A binder for this site on the ThiS family protein from Clostridia has to cover exposed prolines and greasy strand residues while accommodating the charged loop residues around them. Here that job falls to a nanobody.

Target sequence: MNITVQLYPPLKFPDGAEYHQLEVKEGLSIGDLLKRLEAEGAFGDYSYQAVFAMVENDVAINDYILKAGQTVKILLRPAGG

Starting nanobody: QVQLVESGGGLVQAGGSLRLSCAASGSISGIYALGWYRQAPGKERELVAAILNTGRKSYADSVKGRFTISRDNAKNTVYLQMNSLKPEDTAVYYCNFVDLFTDSGRLKLRRYWGKGTPVTVSS

Predicted starting complex, target first:
């Protein structure tokens, strides 16, 4: 299935792009996606634990199972305020 | 409504400098990041520099040591100082504000874009 990943500052893909369309296996979780993106260098010096994802205008927890055609927006976790 | 107005672009010779400015008007609920993207003809838009709400700065590898991002909180303005410019820096530069805020117990994310300011670096 295909999904779209959109990175927000300071995150970027290694090729400099802010978004990619990815082909992934059905049943992929947000947590698995974040670990994969970290391994591919998308987070630079940040660990996958320092980011969070939003899907369909809501925060997606690591156990959330992605569906075909979804956009995953990935940001750094907000500083405590 | 937030509106972004960029200025400072233009034509410059290689090795020269430019300073881009982006002023935000209107009310921003919760700034996540302020930044600059660029898009050269036939290429994908790329992140050039960002300043997070924590004050941490981030740069594309291709501009590190040459570009400096800064902000003036009192004026709600972000700047990009571009030094040692190269022909490869030729692009339209876009100011971007990312607003992350809570509304009725739900986290909301909004992006605002400027119209872009062209930068041409001649050899």
């Amino acid at each position: 299935m295909n999904i779209t990943v959109q990175l927000y500052p300071p995150l970027k893909f290694p090729d400099g792009a802010e978004y990619h369309q990815l082909e992934v296996k059905e049943g992929l979780s947000i947590g698995d996606l974040l670990k994969r993106l970290e391994a591919e260098g998308a987070f630079g010096d940040y660990s996958y634990q320092a980011v969070f994802a939003m899907v369909e205008n809501d925060v997606a927890i690591n156990d959330y199972i992605l569906k075909a055609g979804q956009t995953v927006k990935i940001l750094l976790r907000p500083a405590g305020g | 409504q937030v509106q972004l107005v960029e200025s400072g672009g233009g034509l410059v010779q290689a090795g020269g400098s430019l300073r881009l400015s982006c002023a935000a008007s209107g009310s921003i609920s919760g700034i996540y990041a302020l930044g600059w993207y660029r898009q050269a003809p036939g290429k994908e838009r790329e992140l050039v520099a960002a300043i997070l709400n924590t004050g941490r700065k981030s740069y594309a590898d291709s501009v590190k040591g040459r570009f400096t991002i800064s902000r003036d909180n009192a004026k709600n303005t972000v700047y990009l100082q571009m030094n040692s410019l190269k022909p490869e820096d030729t692009a339209v530069y876009y100011c971007n504000f990312v607003d992350l805020f809570t509304d009725s117990g739900r986290l909301k994310l909004r992006r605002y874009w400027g119209k872009g300011t062209p930068v041409t670096v001649s050899s």

All structures and outcomes below are computed, and none has been confirmed by experiment. Each mutant is made from, and compared with, the best design so far, the incumbent.

Changing binder Val98 to Tyr may make it far less potent at binding. This CDR3 valine rests against target Tyr8, whereas the mutant cannot be placed reliably. A large ring probably does not fit, and the starting design stays.

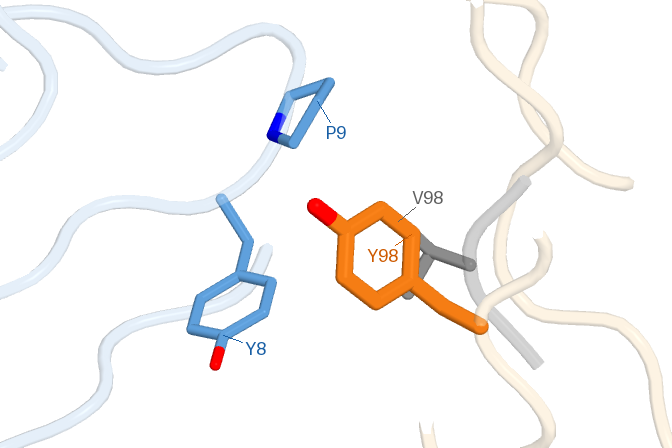
Val98 to Tyr beside target Tyr8 and Pro9, with the old side chain gray, the new one orange and target residues blue. The close-ups each come from a single predicted structure, whose polar contacts are dashed; only those that persist from model to model count as bonds in the text.

Tyr32 to Trp with Leu100 to Ile is predicted to be strongly unfavorable. In CDR1, Tyr32 lies against target Pro9, Leu75 and Leu76 and hydrogen bonds to the backbone there, while binder Leu100 grazes target Phe52 and Pro78. No dependable complex emerges. Losing the tyrosine hydroxyl is a plausible cause, but either edit could contribute.

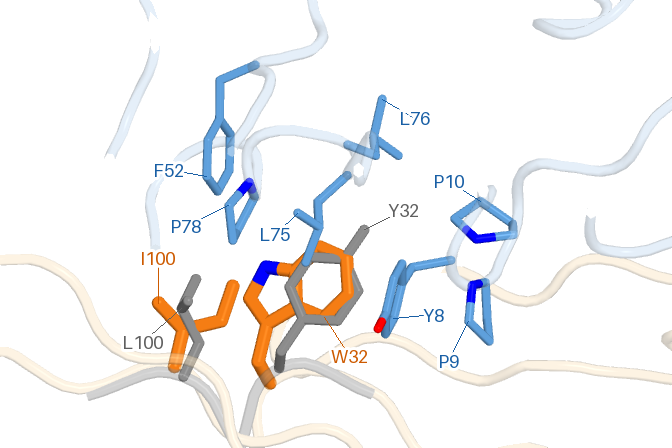
Tyr32 to Trp and Leu100 to Ile near target Pro9, Phe52, Leu75, Leu76 and Pro78.

With Ala33 to Glu and Ala50 to Gly, the modelled interaction suffers badly. These alanines, in CDR1 and CDR2, both touch target Pro9, and the mutant's placement is uncertain. Putting a carboxylate beside that nonpolar ring while removing a methyl group seems a poor trade.

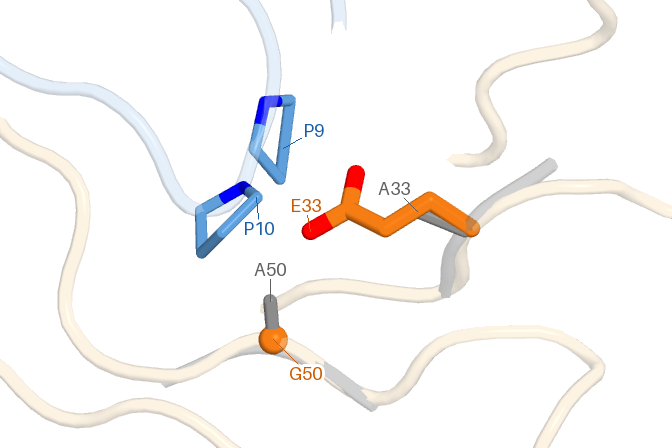
Ala33 to Glu and Ala50 to Gly, laid onto the earlier design's pose beside target Pro9 and Pro10.

Arg56 to Lys with Arg106 to Pro is expected to leave binding about equally strong. In CDR2, lysine preserves the hydrogen bond to target Tyr46. In CDR3, proline gives up a salt bridge to target Asp58. Other contacts come and go, perhaps compensating, and neither edit is kept.

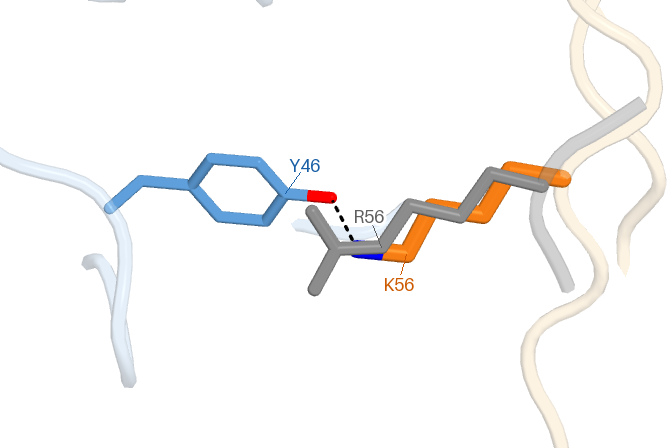
Arg56 to Lys beside target Tyr46.

Ala33 to Ile with Arg56 to Ile is computed to be favorable. Ile33 reaches target Tyr8 as well as Pro9, and Ile56 exchanges the hydrogen bond to target Tyr46 for contact with Pro10. The binder shifts, so its Tyr32 leaves target Pro9, meets Pro78 and bonds to the Arg77 backbone. Better nonpolar coverage may explain the gain, although neither edit can be credited alone. Both enter the new incumbent.

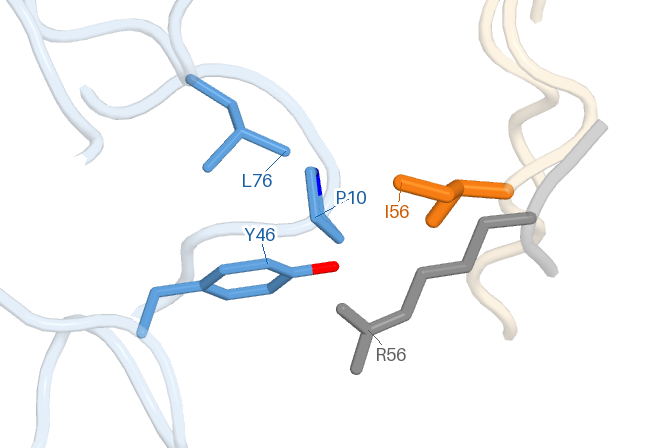
Arg56 to Ile near target Pro10, Tyr46 and Leu76.

With Tyr32 to His and Leu100 to Trp, the predicted interaction deteriorates sharply. The incumbent's Tyr32 bonds to the backbone of target Leu76 and Arg77, and its Leu100 sits against target Phe52. The mutant finds no convincing placement. Histidine may be too short for those bonds, or tryptophan too bulky for its site.

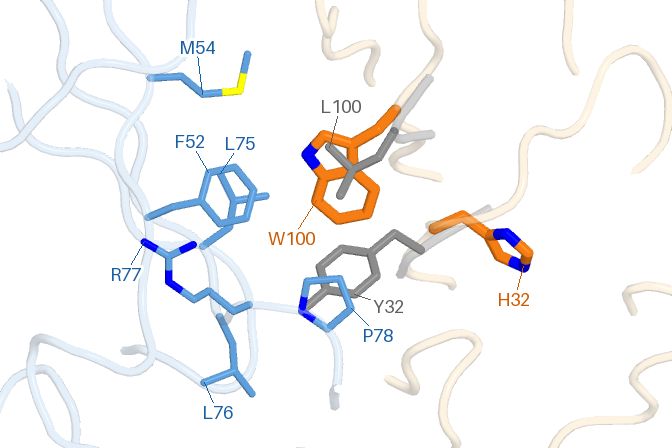
Tyr32 to His and Leu100 to Trp near target Phe52, Leu76, Arg77 and Pro78.

Arg106 to Asn with Lys108 to Leu is predicted to weaken binding. Both original CDR3 residues form salt bridges with target Asp58, and Lys108 also bonds to the backbone of target Asn57. Asn106 makes no lasting contact and Leu108 only brushes target Asn57, so the acidic loop appears to lose useful partners.

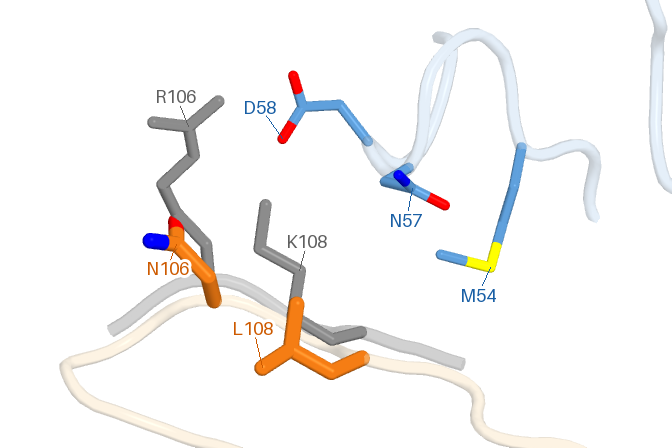
Arg106 to Asn and Lys108 to Leu near target Met54, Asn57 and Asp58.

For Leu52 to Met with Ser58 to Leu, both in CDR2, the prediction is very unfavorable. Met52 retains contact with target Pro10 but loses Leu76, while Leu58 adds target Pro9 to its Pro10 contact. Binder Thr54 also parts from target Ala79. Crowding is possible, but these modest changes hardly explain so large a drop.

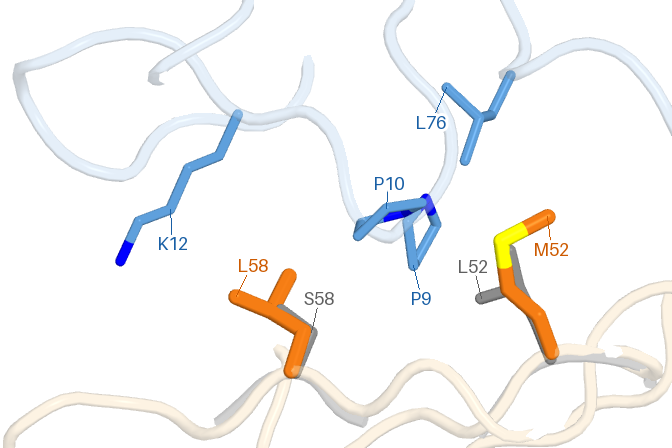
Leu52 to Met and Ser58 to Leu near target Pro9, Pro10, Lys12 and Leu76.

With Arg111 to Glu, the modelled interaction benefits. This CDR3 position still lies against target Tyr8 and now hydrogen bonds to it. Framework Arg45 gains a salt bridge to target Glu18 and a hydrogen bond to target Tyr19, although binder Tyr37 loses its own bond to that glutamate. The new polar contacts apparently outweigh the losses, and Glu111 is carried forward.

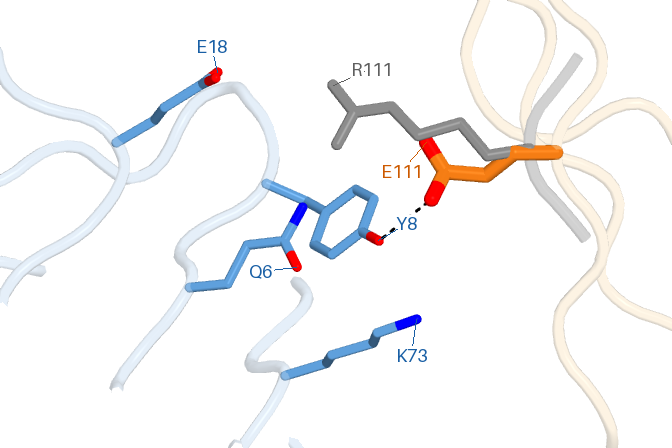
Arg111 to Glu near target Gln6, Tyr8, Glu18 and Lys73.

Tyr32 to Ile with Leu109 to Trp is expected to make a much weaker binder. Ile32 still touches target Pro78 but has no hydroxyl to offer the backbone. In CDR3, Trp109 keeps target Tyr8 and Met54, trades Leu75 for Lys73, and loses a backbone hydrogen bond to target Asn57. Both positions lose polar anchoring, a likely source of the damage.

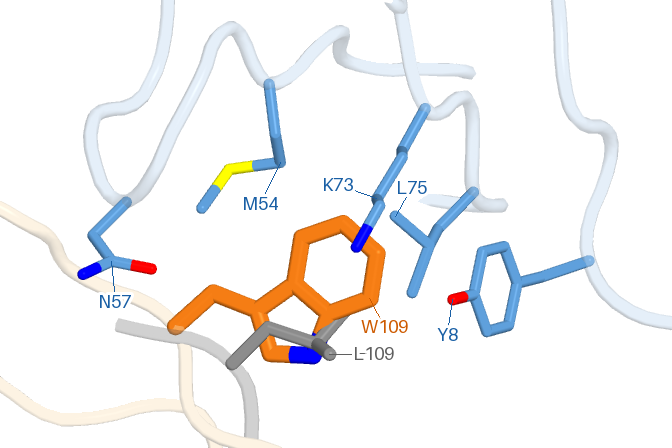
Leu109 to Trp among target Tyr8, Met54, Asn57, Lys73 and Leu75.

Ile56 to Val with Lys108 to Asn comes out unfavorable in the prediction. Val56 no longer rests on target Pro10, and Asn108 loses the salt bridge to target Asp58 and the bond to Asn57. Neighboring binder Leu109 loses its backbone bond too. Shorter reach and lost charge could each matter.

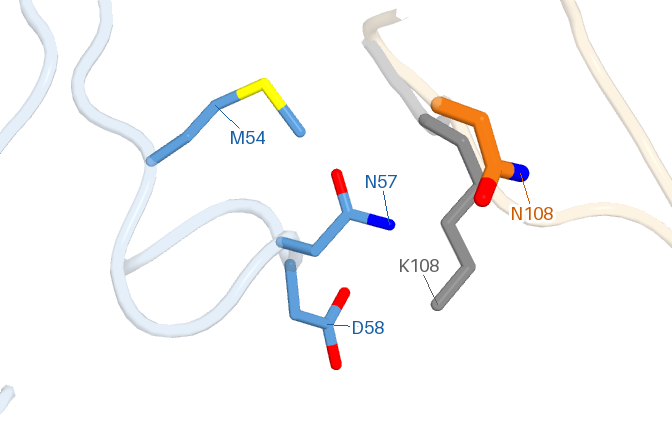
Lys108 to Asn near target Met54, Asn57 and Asp58.

With Leu34 to Met and Phe101 to Tyr, the computed interaction improves. Position 34 in CDR1 makes no consistent target contact before or after, and position 101 in CDR3 goes from none to a faint touch on target Asn57. The contacts do not explain the gain. Both edits join the incumbent.

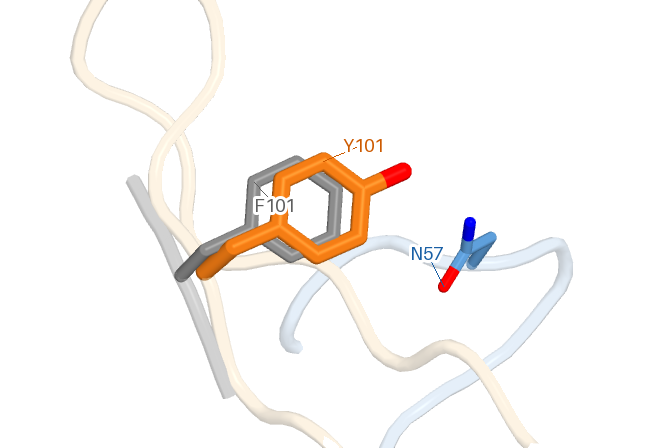
Phe101 to Tyr beside target Asn57.

Leu52 to Lys is predicted to make the binder less potent. Lysine keeps the contact with target Pro10 and even adds Leu76. Placing a charge among these nonpolar residues probably costs more in lost hydration than the extra contact returns.

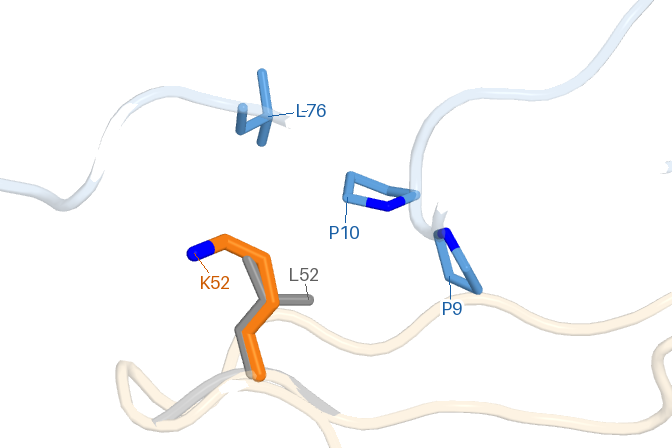
Leu52 to Lys near target Pro9, Pro10 and Leu76.

Ile33 to Leu with Leu109 to Met is modelled as unfavorable. Position 33 moves from target Tyr8 to Pro9, while Met109 adds target Lys73 but loses the backbone bond to Asn57. Binder Tyr32 and Lys108 also lose hydrogen bonds, suggesting that even conservative changes in shape can disturb polar contacts elsewhere.

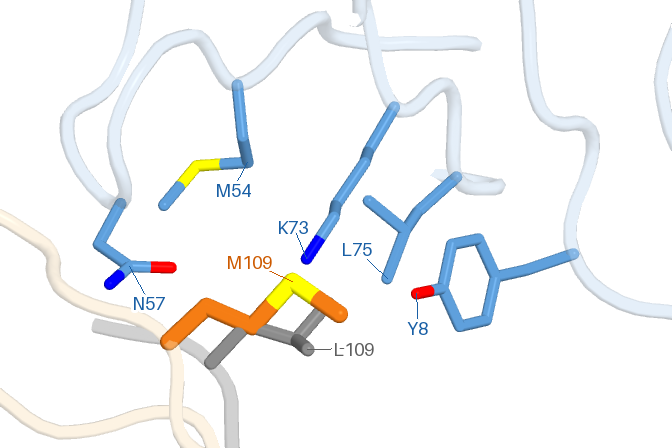
Leu109 to Met among target Tyr8, Met54, Asn57, Lys73 and Leu75.

With Leu52 to Phe and Ser58 to Tyr, the predicted interaction suffers heavily. Both keep target Pro10, with Phe52 adding target Pro9 and Tyr58 bonding to target Tyr46. However, binder Ile33 and Ile56 lose their packing, and framework Asp61 loses its salt bridge to target Lys12. The larger rings may prop the surfaces apart.

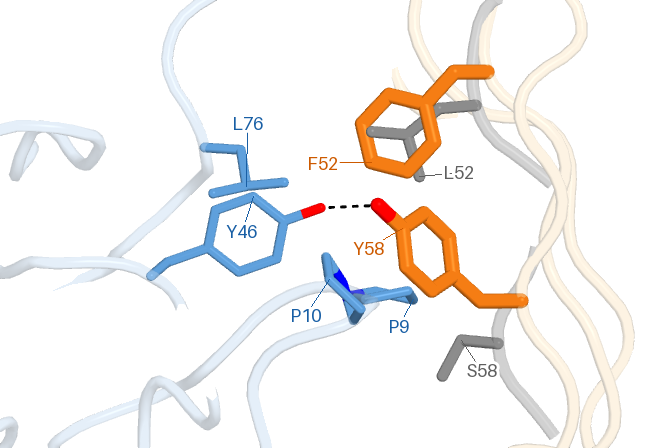
Leu52 to Phe and Ser58 to Tyr near target Pro9, Pro10, Tyr46 and Leu76.

Ile56 to Leu with Tyr59 to Val leaves predicted binding about the same. Leu56 replaces firm contact on target Pro10 with light touches on Pro10, Tyr46 and Leu76. Tyr59 in CDR2 only skims target Lys12, so valine, which makes no sustained contact, probably gives up little. The incumbent stays.

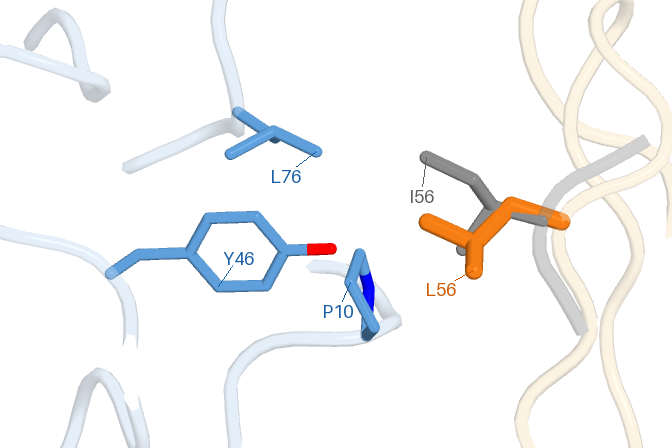
Ile56 to Leu near target Pro10, Tyr46 and Leu76.

The best design overall carries Ala33 to Ile, Leu34 to Met, Arg56 to Ile, Phe101 to Tyr and Arg111 to Glu. It is predicted to bind far better than the starting nanobody, with a confidently modelled interface.

Final nanobody: QVQLVESGGGLVQAGGSLRLSCAASGSISGIYIMGWYRQAPGKERELVAAILNTGIKSYADSVKGRFTISRDNAKNTVYLQMNSLKPEDTAVYYCNFVDLYTDSGRLKLREYWGKGTPVTVSS

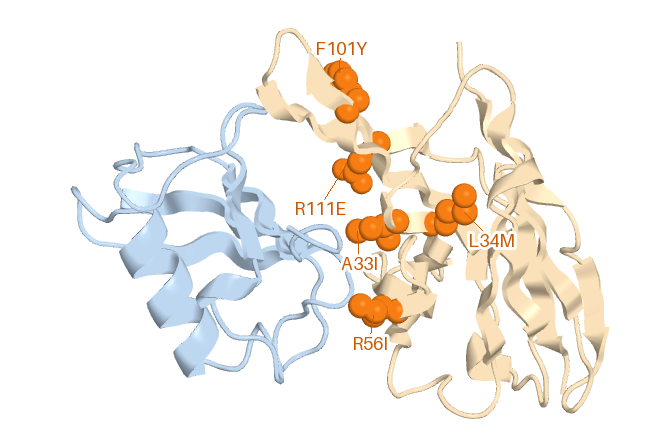
The whole final complex, with the target pale blue, the binder pale orange and side chains that differ from the start as orange spheres.

For this target, the predictions favor compact nonpolar side chains over its Tyr8, Pro9 and Pro10, supplied by binder Ile33, Leu47, Ala50, Leu52, Ile56 and Val98, with a small Ser58 alongside. Binder leucines 100, 107 and 109 cover the patch around target Phe52, Met54 and Leu75.

They also favor well-placed polar partners: binder Tyr32 for the backbone of target Leu76 and Arg77, Lys108 for target Asn57 and Asp58, and Glu111 for target Tyr8. Framework Arg45 and Asp61 pair with target Glu18 and Lys12, respectively.

The clearest things to avoid are tyrosine at binder position 98 and lysine at 52, each tested alone. Paired edits also argue, less directly, against replacing binder Tyr32, Lys108 or Leu109, or enlarging positions 52 and 58 together. In these models, a new contact is seldom worth having if it displaces those already in place.